User: The target is an archaeal L-threonylcarbamoyladenylate synthase.

Target sequence: MSDVMTIITDEQIAYIKNGGVVAYPTSTLPGLGCIPTKEGLDTLFALKSRSSDKPVSLGVASLEQVVDLVEIDSRVIEFVEAFPRGSLTVIYPAKKTLDARLGGDAIAIRVFEHPAARALSEAVGPVTATSANEAGEEPASNVAEAAADLGLPDIAIITGKRATGPGSTFVKIDLSSDEPLVTIMREGIVPSRDVVTWWKNRH

Starting minibinder: MTEEERRAIERFLGGAPDQLEEAERELRGEGPETLEELAEAFYRRALELMPIDKDRFAFYARAYLAARRQIKRERR

Backbone model:
Amino acid sequence: MSDVMTIITDEQIAYIKNGGVVAYPTSTLPGLGCIPTKEGLDTLFALKSRSSDKPVSLGVASLEQVVDLVEIDSRVIEFVEAFPRGSLTVIYPAKKTLDARLGGDAIAIRVFEHPAARALSEAVGPVTATSANEAGEEPASNVAEAAADLGLPDIAIITGKRATGPGSTFVKIDLSSDEPLVTIMREGIVPSRDVVTWWKNRH
Amino acid sequence: MTEEERRAIERFLGGAPDQLEEAERELRGEGPETLEELAEAFYRRALELMPIDKDRFAFYARAYLAARRQIKRERR
């Protein structure tokens, strides 16, 4: 049992709060996080060489952190809770239009499982949840290696237990009509079949 | 720092040539001569500014990242 204590220092918190971008472990692949201000997003998208028309997700310790940002349907809460925490990223309607790089009116949100990612979000609020790699490259599974690949300084490395497996399963759920319309945007650790079956069998 | 390196850093920064030139001038008096030394100077300056001036911290932190990215690309 290798349980690395999650220690996010006051200096790291200040770094992030001032627009710094950090690499952090998740229950899947390392994440690349900033507070989603204009400054943080500018830096993050430049680091990833990511087109601004390809939005990134937010990550939180609980959906309570985003109740003022997005509409949260109770059926979606039941869905998220039916699967291992951290395994899903779900799109929510925004209460008001956010930065296009966050999805504008449709905001993808992951509820973190990894203790380090949860501690990060508890300390600084919602952070970006995107893989810690330049666009088109394979992310390293080790946070320190992922950070080095991106040129991040030591202060930007959130330590924690390494996880394995594919990323979260990315799901869009359209509840505008009586029948929910479920779209699998990207299959990850939760098989598409399991997502579809859950919604089909929901009463 | 070469002109090619400067342009790459400016692109990363979103076109802040006057701020970069001013920052570079401030730090050149302290002795950095290579891009790697300049990157380290940017980082030290950012950490000094972090509790004092959020906007200047953000600029120097981003300048550091831009320089590190360019250093990595030149190693390829």

All structures and outcomes here are computed rather than measured, with designs ranked by how their predicted interfaces score.

The first step is Lys54→Met, in the binder's helix 4. How does it fare?

Reply: It scores far below the starting design. Lys54 rests against the target's Asn18, whereas with methionine the binder has no reliable placement. Methionine is also long and flexible, so losing the charged tip may be what hurts.

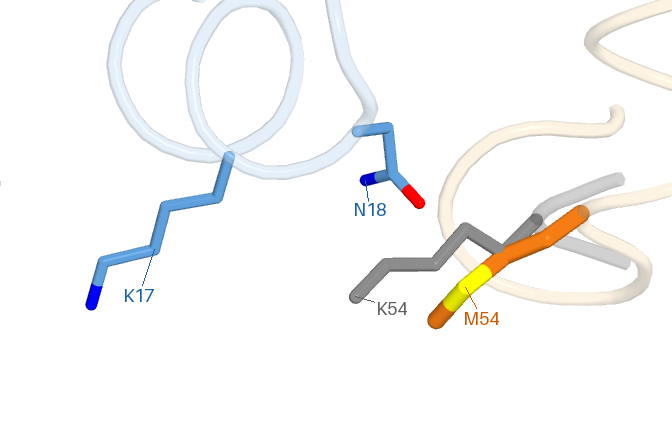
Lys54→Met overlaid on the earlier pose near target Lys17 and Asn18, with the old side chain gray, the new one orange and target residues blue. Only one of the repeated predictions is pictured each time, with dashes for its possible hydrogen bonds; the text goes by what most predictions agree on, which may be fewer bonds.

User: What about Phe12→Tyr in helix 1?

Reply: That ranks far worse. Phe12 lies against the target's Ala46 and Leu47, and adding a hydroxyl leaves the docking uncertain. This nonpolar patch may offer the hydroxyl neither room nor a hydrogen-bond partner.

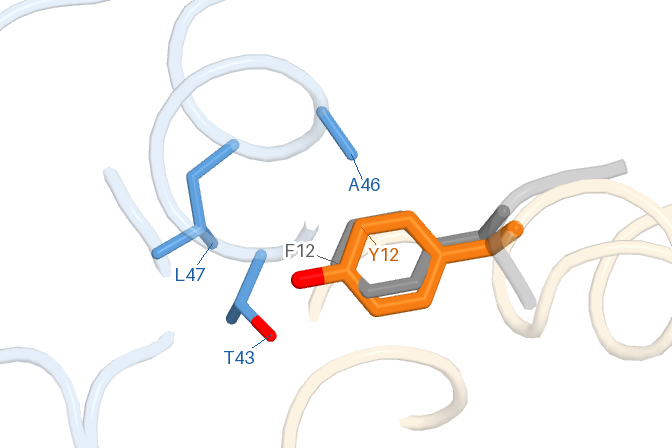
Phe12→Tyr beside target Thr43, Ala46 and Leu47.

User: And Phe57→Ile in helix 4?

Reply: The variant falls far below the start. Phe57 meets the target's Tyr15 and Asn18, but isoleucine yields no dependable model of the complex. A shorter, branched side chain probably cannot replace the ring's flat surface.

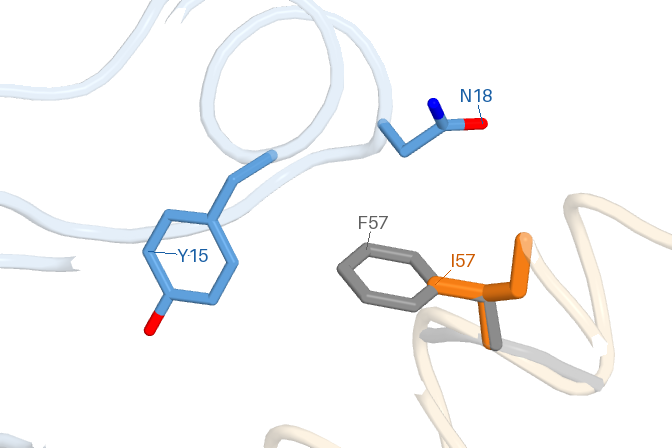
Phe57→Ile superimposed on the earlier pose, with target Tyr15 and Asn18.

User: How does Arg62→Asp, in the same helix, compare?

Reply: It ranks far worse. Arg62 touches the target's Thr43, and with aspartate the binder's position is unresolved. The target's Glu39 and Asp42 are nearby, so charge repulsion is a plausible cause.

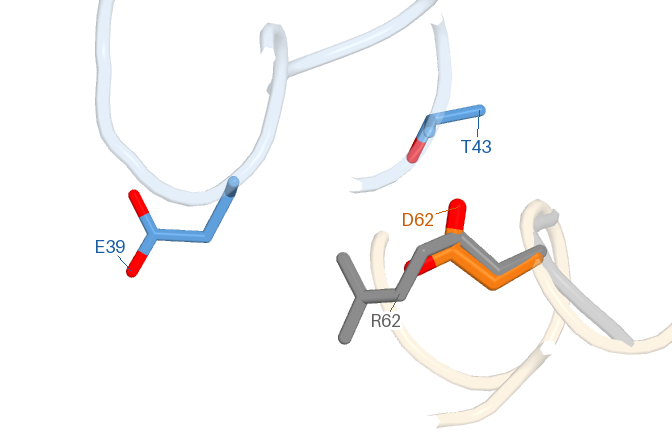
Arg62→Asp laid over the earlier pose, with target Glu39 and Thr43.

User: What does Pro51→Arg do in the loop before helix 4?

Reply: It scores far above the start and becomes the best design so far. Proline has no consistent contact with the target, while arginine hydrogen-bonds to the backbone of target Asp10. New hydrogen bonds also join the binder's Met50 backbone to target Asn18, and binder Arg62 to target Thr43. Arginine's reach and a freer loop may both help the binder settle.

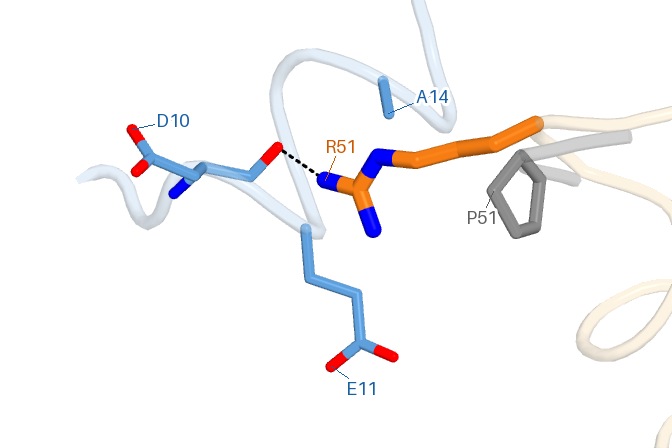
Pro51→Arg near target Asp10, Glu11 and Ala14.

User: With Arg51 carried forward, how does Arg69→Tyr in helix 4 rank?

Reply: Far worse than the best design so far. Arg69 hydrogen-bonds to the target's Ser49 and the backbone of Ala46 and Leu47, and forms a salt bridge with its Glu134. With tyrosine, no convincing arrangement emerges, probably because a neutral ring cannot reproduce that network.

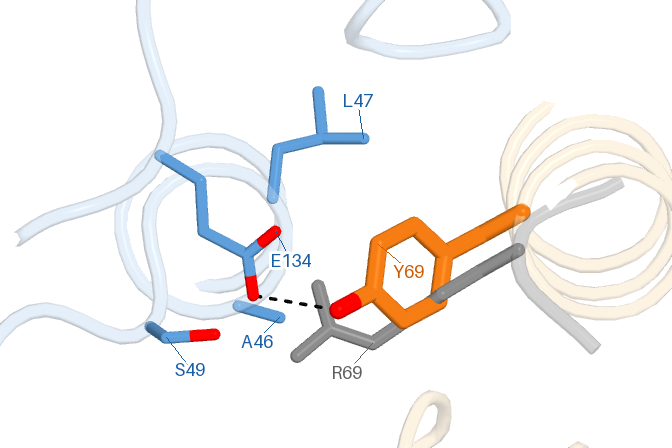
Arg69→Tyr among target Ala46, Leu47, Ser49 and Glu134.

User: And Arg69→Ala?

Reply: It ranks worse, though the drop is smaller than with tyrosine. Alanine loses arginine's contacts and makes no lasting ones of its own. The binder's Lys72 picks up a salt bridge with target Glu134, which may partly compensate, and a small residue may be easier to accommodate here than a rigid ring.

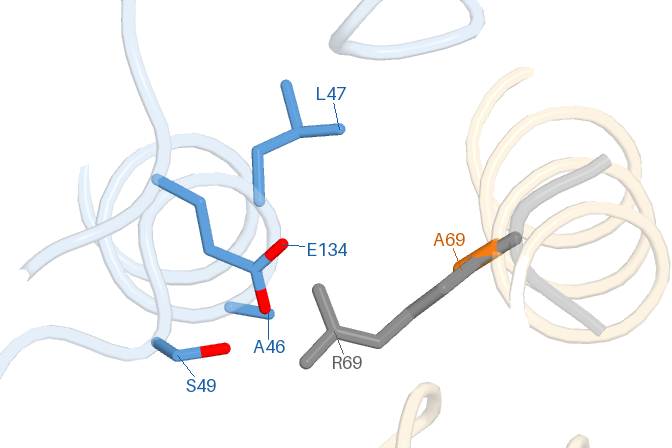
Arg69→Ala with target Ala46, Leu47, Ser49 and Glu134.

User: What happens with Lys54→Pro?

Reply: This mutation scores far below the best design so far. Lysine's contact with target Asn18 gives way to an uncertain complex. Proline may distort helix 4, but methionine also fares poorly here, suggesting that lysine itself matters.

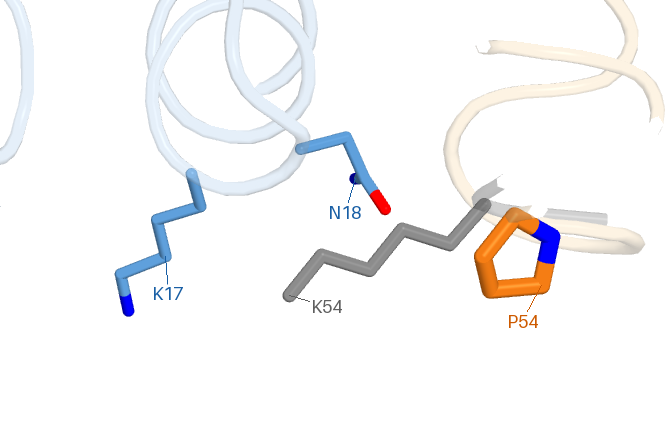
Lys54→Pro overlaid on the earlier pose, beside target Lys17 and Asn18.

User: How about Lys72→Tyr, toward the end of helix 4?

Reply: It ranks far worse. In the best design so far, Lys72 hydrogen-bonds to the backbone of target Asp149, while the tyrosine variant cannot be placed with confidence. A flexible, positive side chain likely suits this acidic spot better than an aromatic one.

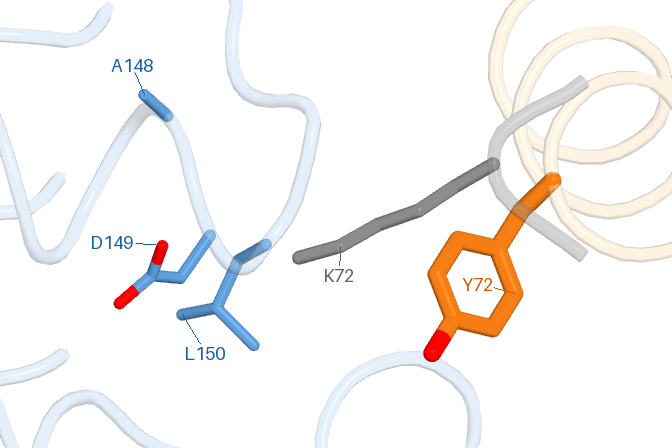
Lys72→Tyr superimposed on the earlier pose, with target Ala148, Asp149 and Leu150.

User: What comes of Met50→Ser in helix 3?

Reply: It scores far below the best design so far. Met50 nestles against the target's Ala14, Tyr15 and Ile155 while its backbone hydrogen-bonds to target Asn18. Serine leaves the docking in doubt, presumably because it is too small and polar to cover that hydrophobic patch.

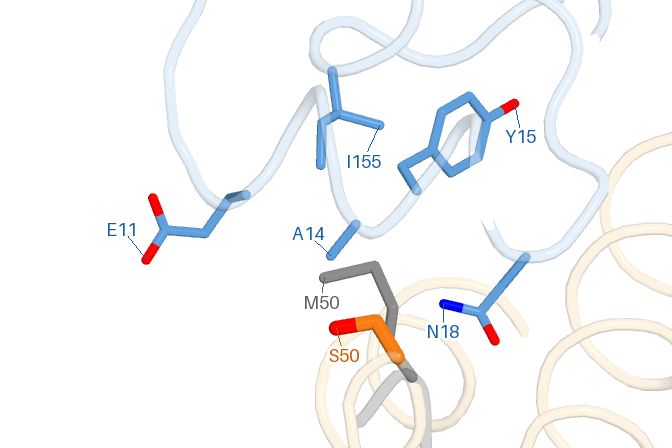
Met50→Ser near target Glu11, Ala14, Tyr15, Asn18 and Ile155.

User: The next step is Pro32→Ala, in a binder loop. Where does it land?

Reply: It ranks better, so Ala32 joins Arg51 in the best design so far. Neither proline nor alanine keeps contact with the target here, so the contacts do not explain the gain.

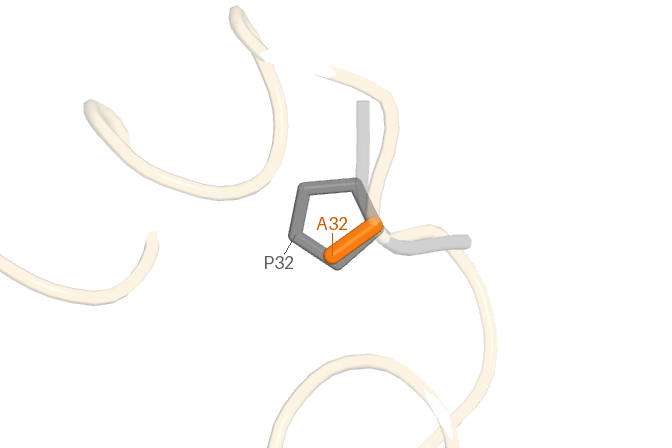
Pro32→Ala, with no target residue close enough to draw.

User: On that background, how does Phe57→Trp do?

Reply: It ranks far worse. Where phenylalanine fits against target Tyr15 and Asn18, tryptophan gives no trustworthy placement. Together with the isoleucine result, this suggests that the site is selective for both size and shape, and being aromatic is not enough.

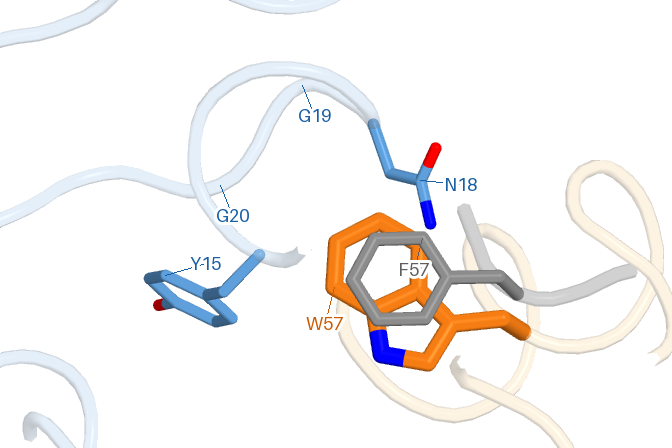
Phe57→Trp beside target Tyr15, Asn18, Gly19 and Gly20.

User: And Met50→Val?

Reply: It scores below the best design so far. Valine keeps the contact with target Ala14 and the backbone hydrogen bond to target Asn18, but loses methionine's reach to the target's Glu11, Tyr15 and Ile155. Binder Arg69 also loses its hydrogen bond to the backbone of target Leu47. The drop is milder than with serine, suggesting that both hydrophobicity and length count.

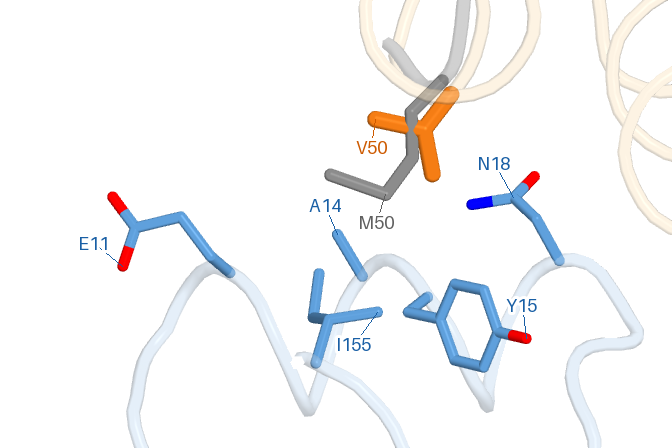
Met50→Val among target Glu11, Ala14, Tyr15, Asn18 and Ile155.

User: What is the effect of Lys72→Gln?

Reply: The variant ranks far worse. Lysine lies against target Asp149, whereas glutamine hydrogen-bonds to the backbone of target Ala148. Both glutamine and tyrosine remove a positive charge near the aspartate, which may matter more than a new hydrogen bond.

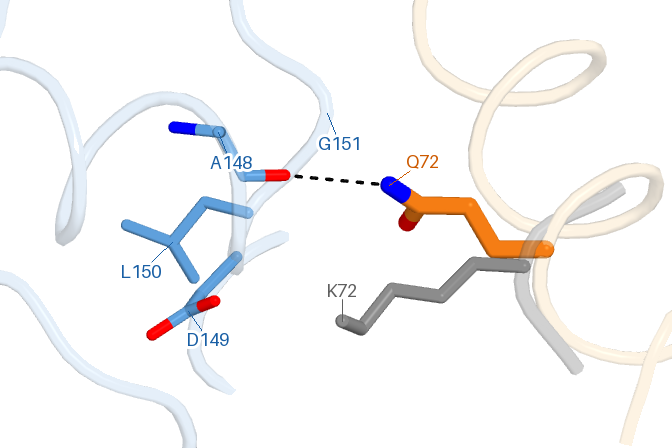
Lys72→Gln near target Ala148, Asp149, Leu150 and Gly151.

User: How does Ala58→Ile in helix 4 fare?

Reply: It scores above the best design so far and is kept. Alanine makes no persistent contact, but isoleucine reaches the target's Glu39. Elsewhere, binder Arg51 gains a salt bridge with target Glu11, and binder Arg62 gains one with target Asp42, plus a hydrogen bond to the backbone of target Glu39. The larger side chain may fill a gap and help seat these arginines.

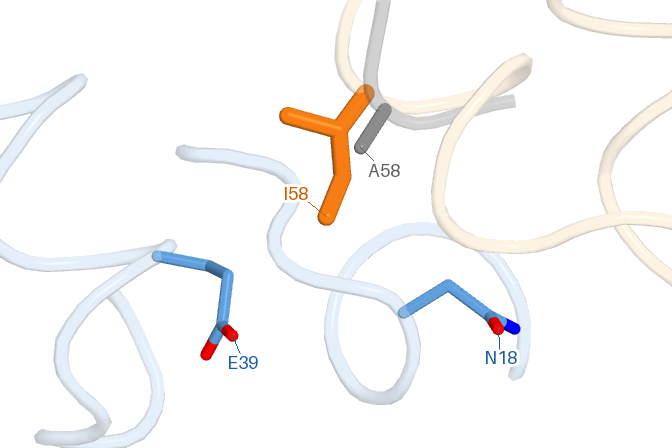
Ala58→Ile with target Asn18 and Glu39.

User: Which design ranks best overall?

Reply: The one combining Pro32→Ala, Pro51→Arg and Ala58→Ile. It scores far above the start, and its interface is predicted with confidence.

Its sequence: MTEEERRAIERFLGGAPDQLEEAERELRGEGAETLEELAEAFYRRALELMRIDKDRFIFYARAYLAARRQIKRERR

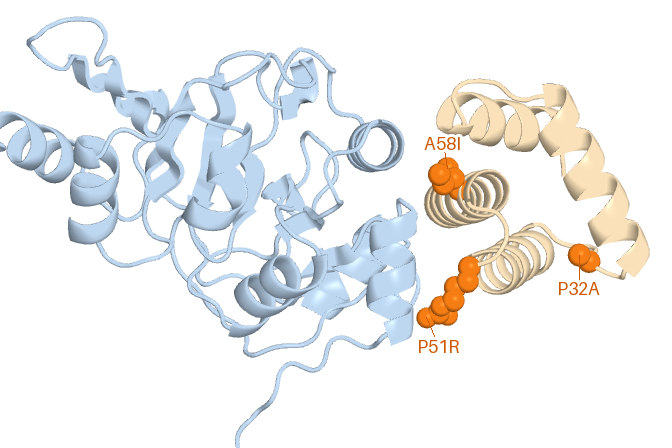
The whole final complex, with the target pale blue, the binder pale orange and side chains that differ from the start as orange spheres.

User: What does this target want from a binder?

Reply: The predictions favor closely fitted nonpolar side chains: Phe12 against target Ala46 and Leu47, a long Met50 across target Ala14, Tyr15 and Ile155, Phe57 against target Tyr15 and Asn18, and Ile58 reaching target Glu39. Binder Tyr43, Tyr64 and Leu65 add packing around the target's Leu152 and Pro153, though no step tests them.

They also favor long, positive side chains facing polar and acidic groups: Arg51 at target Asp10 and Glu11, Lys54 at target Asn18, Arg62 at target Asp42 and Thr43, Arg69 linking the target's backbone with its Ser49 and Glu134, and Lys72 at target Asp149. Away from the interface, alanine is preferred to proline at binder position 32.

For predicted binding, avoid removing the binder's positive charge at 54, 69 or 72, reversing it at 62, shortening Met50, or altering the rings at 12 and 57, even through seemingly conservative aromatic swaps.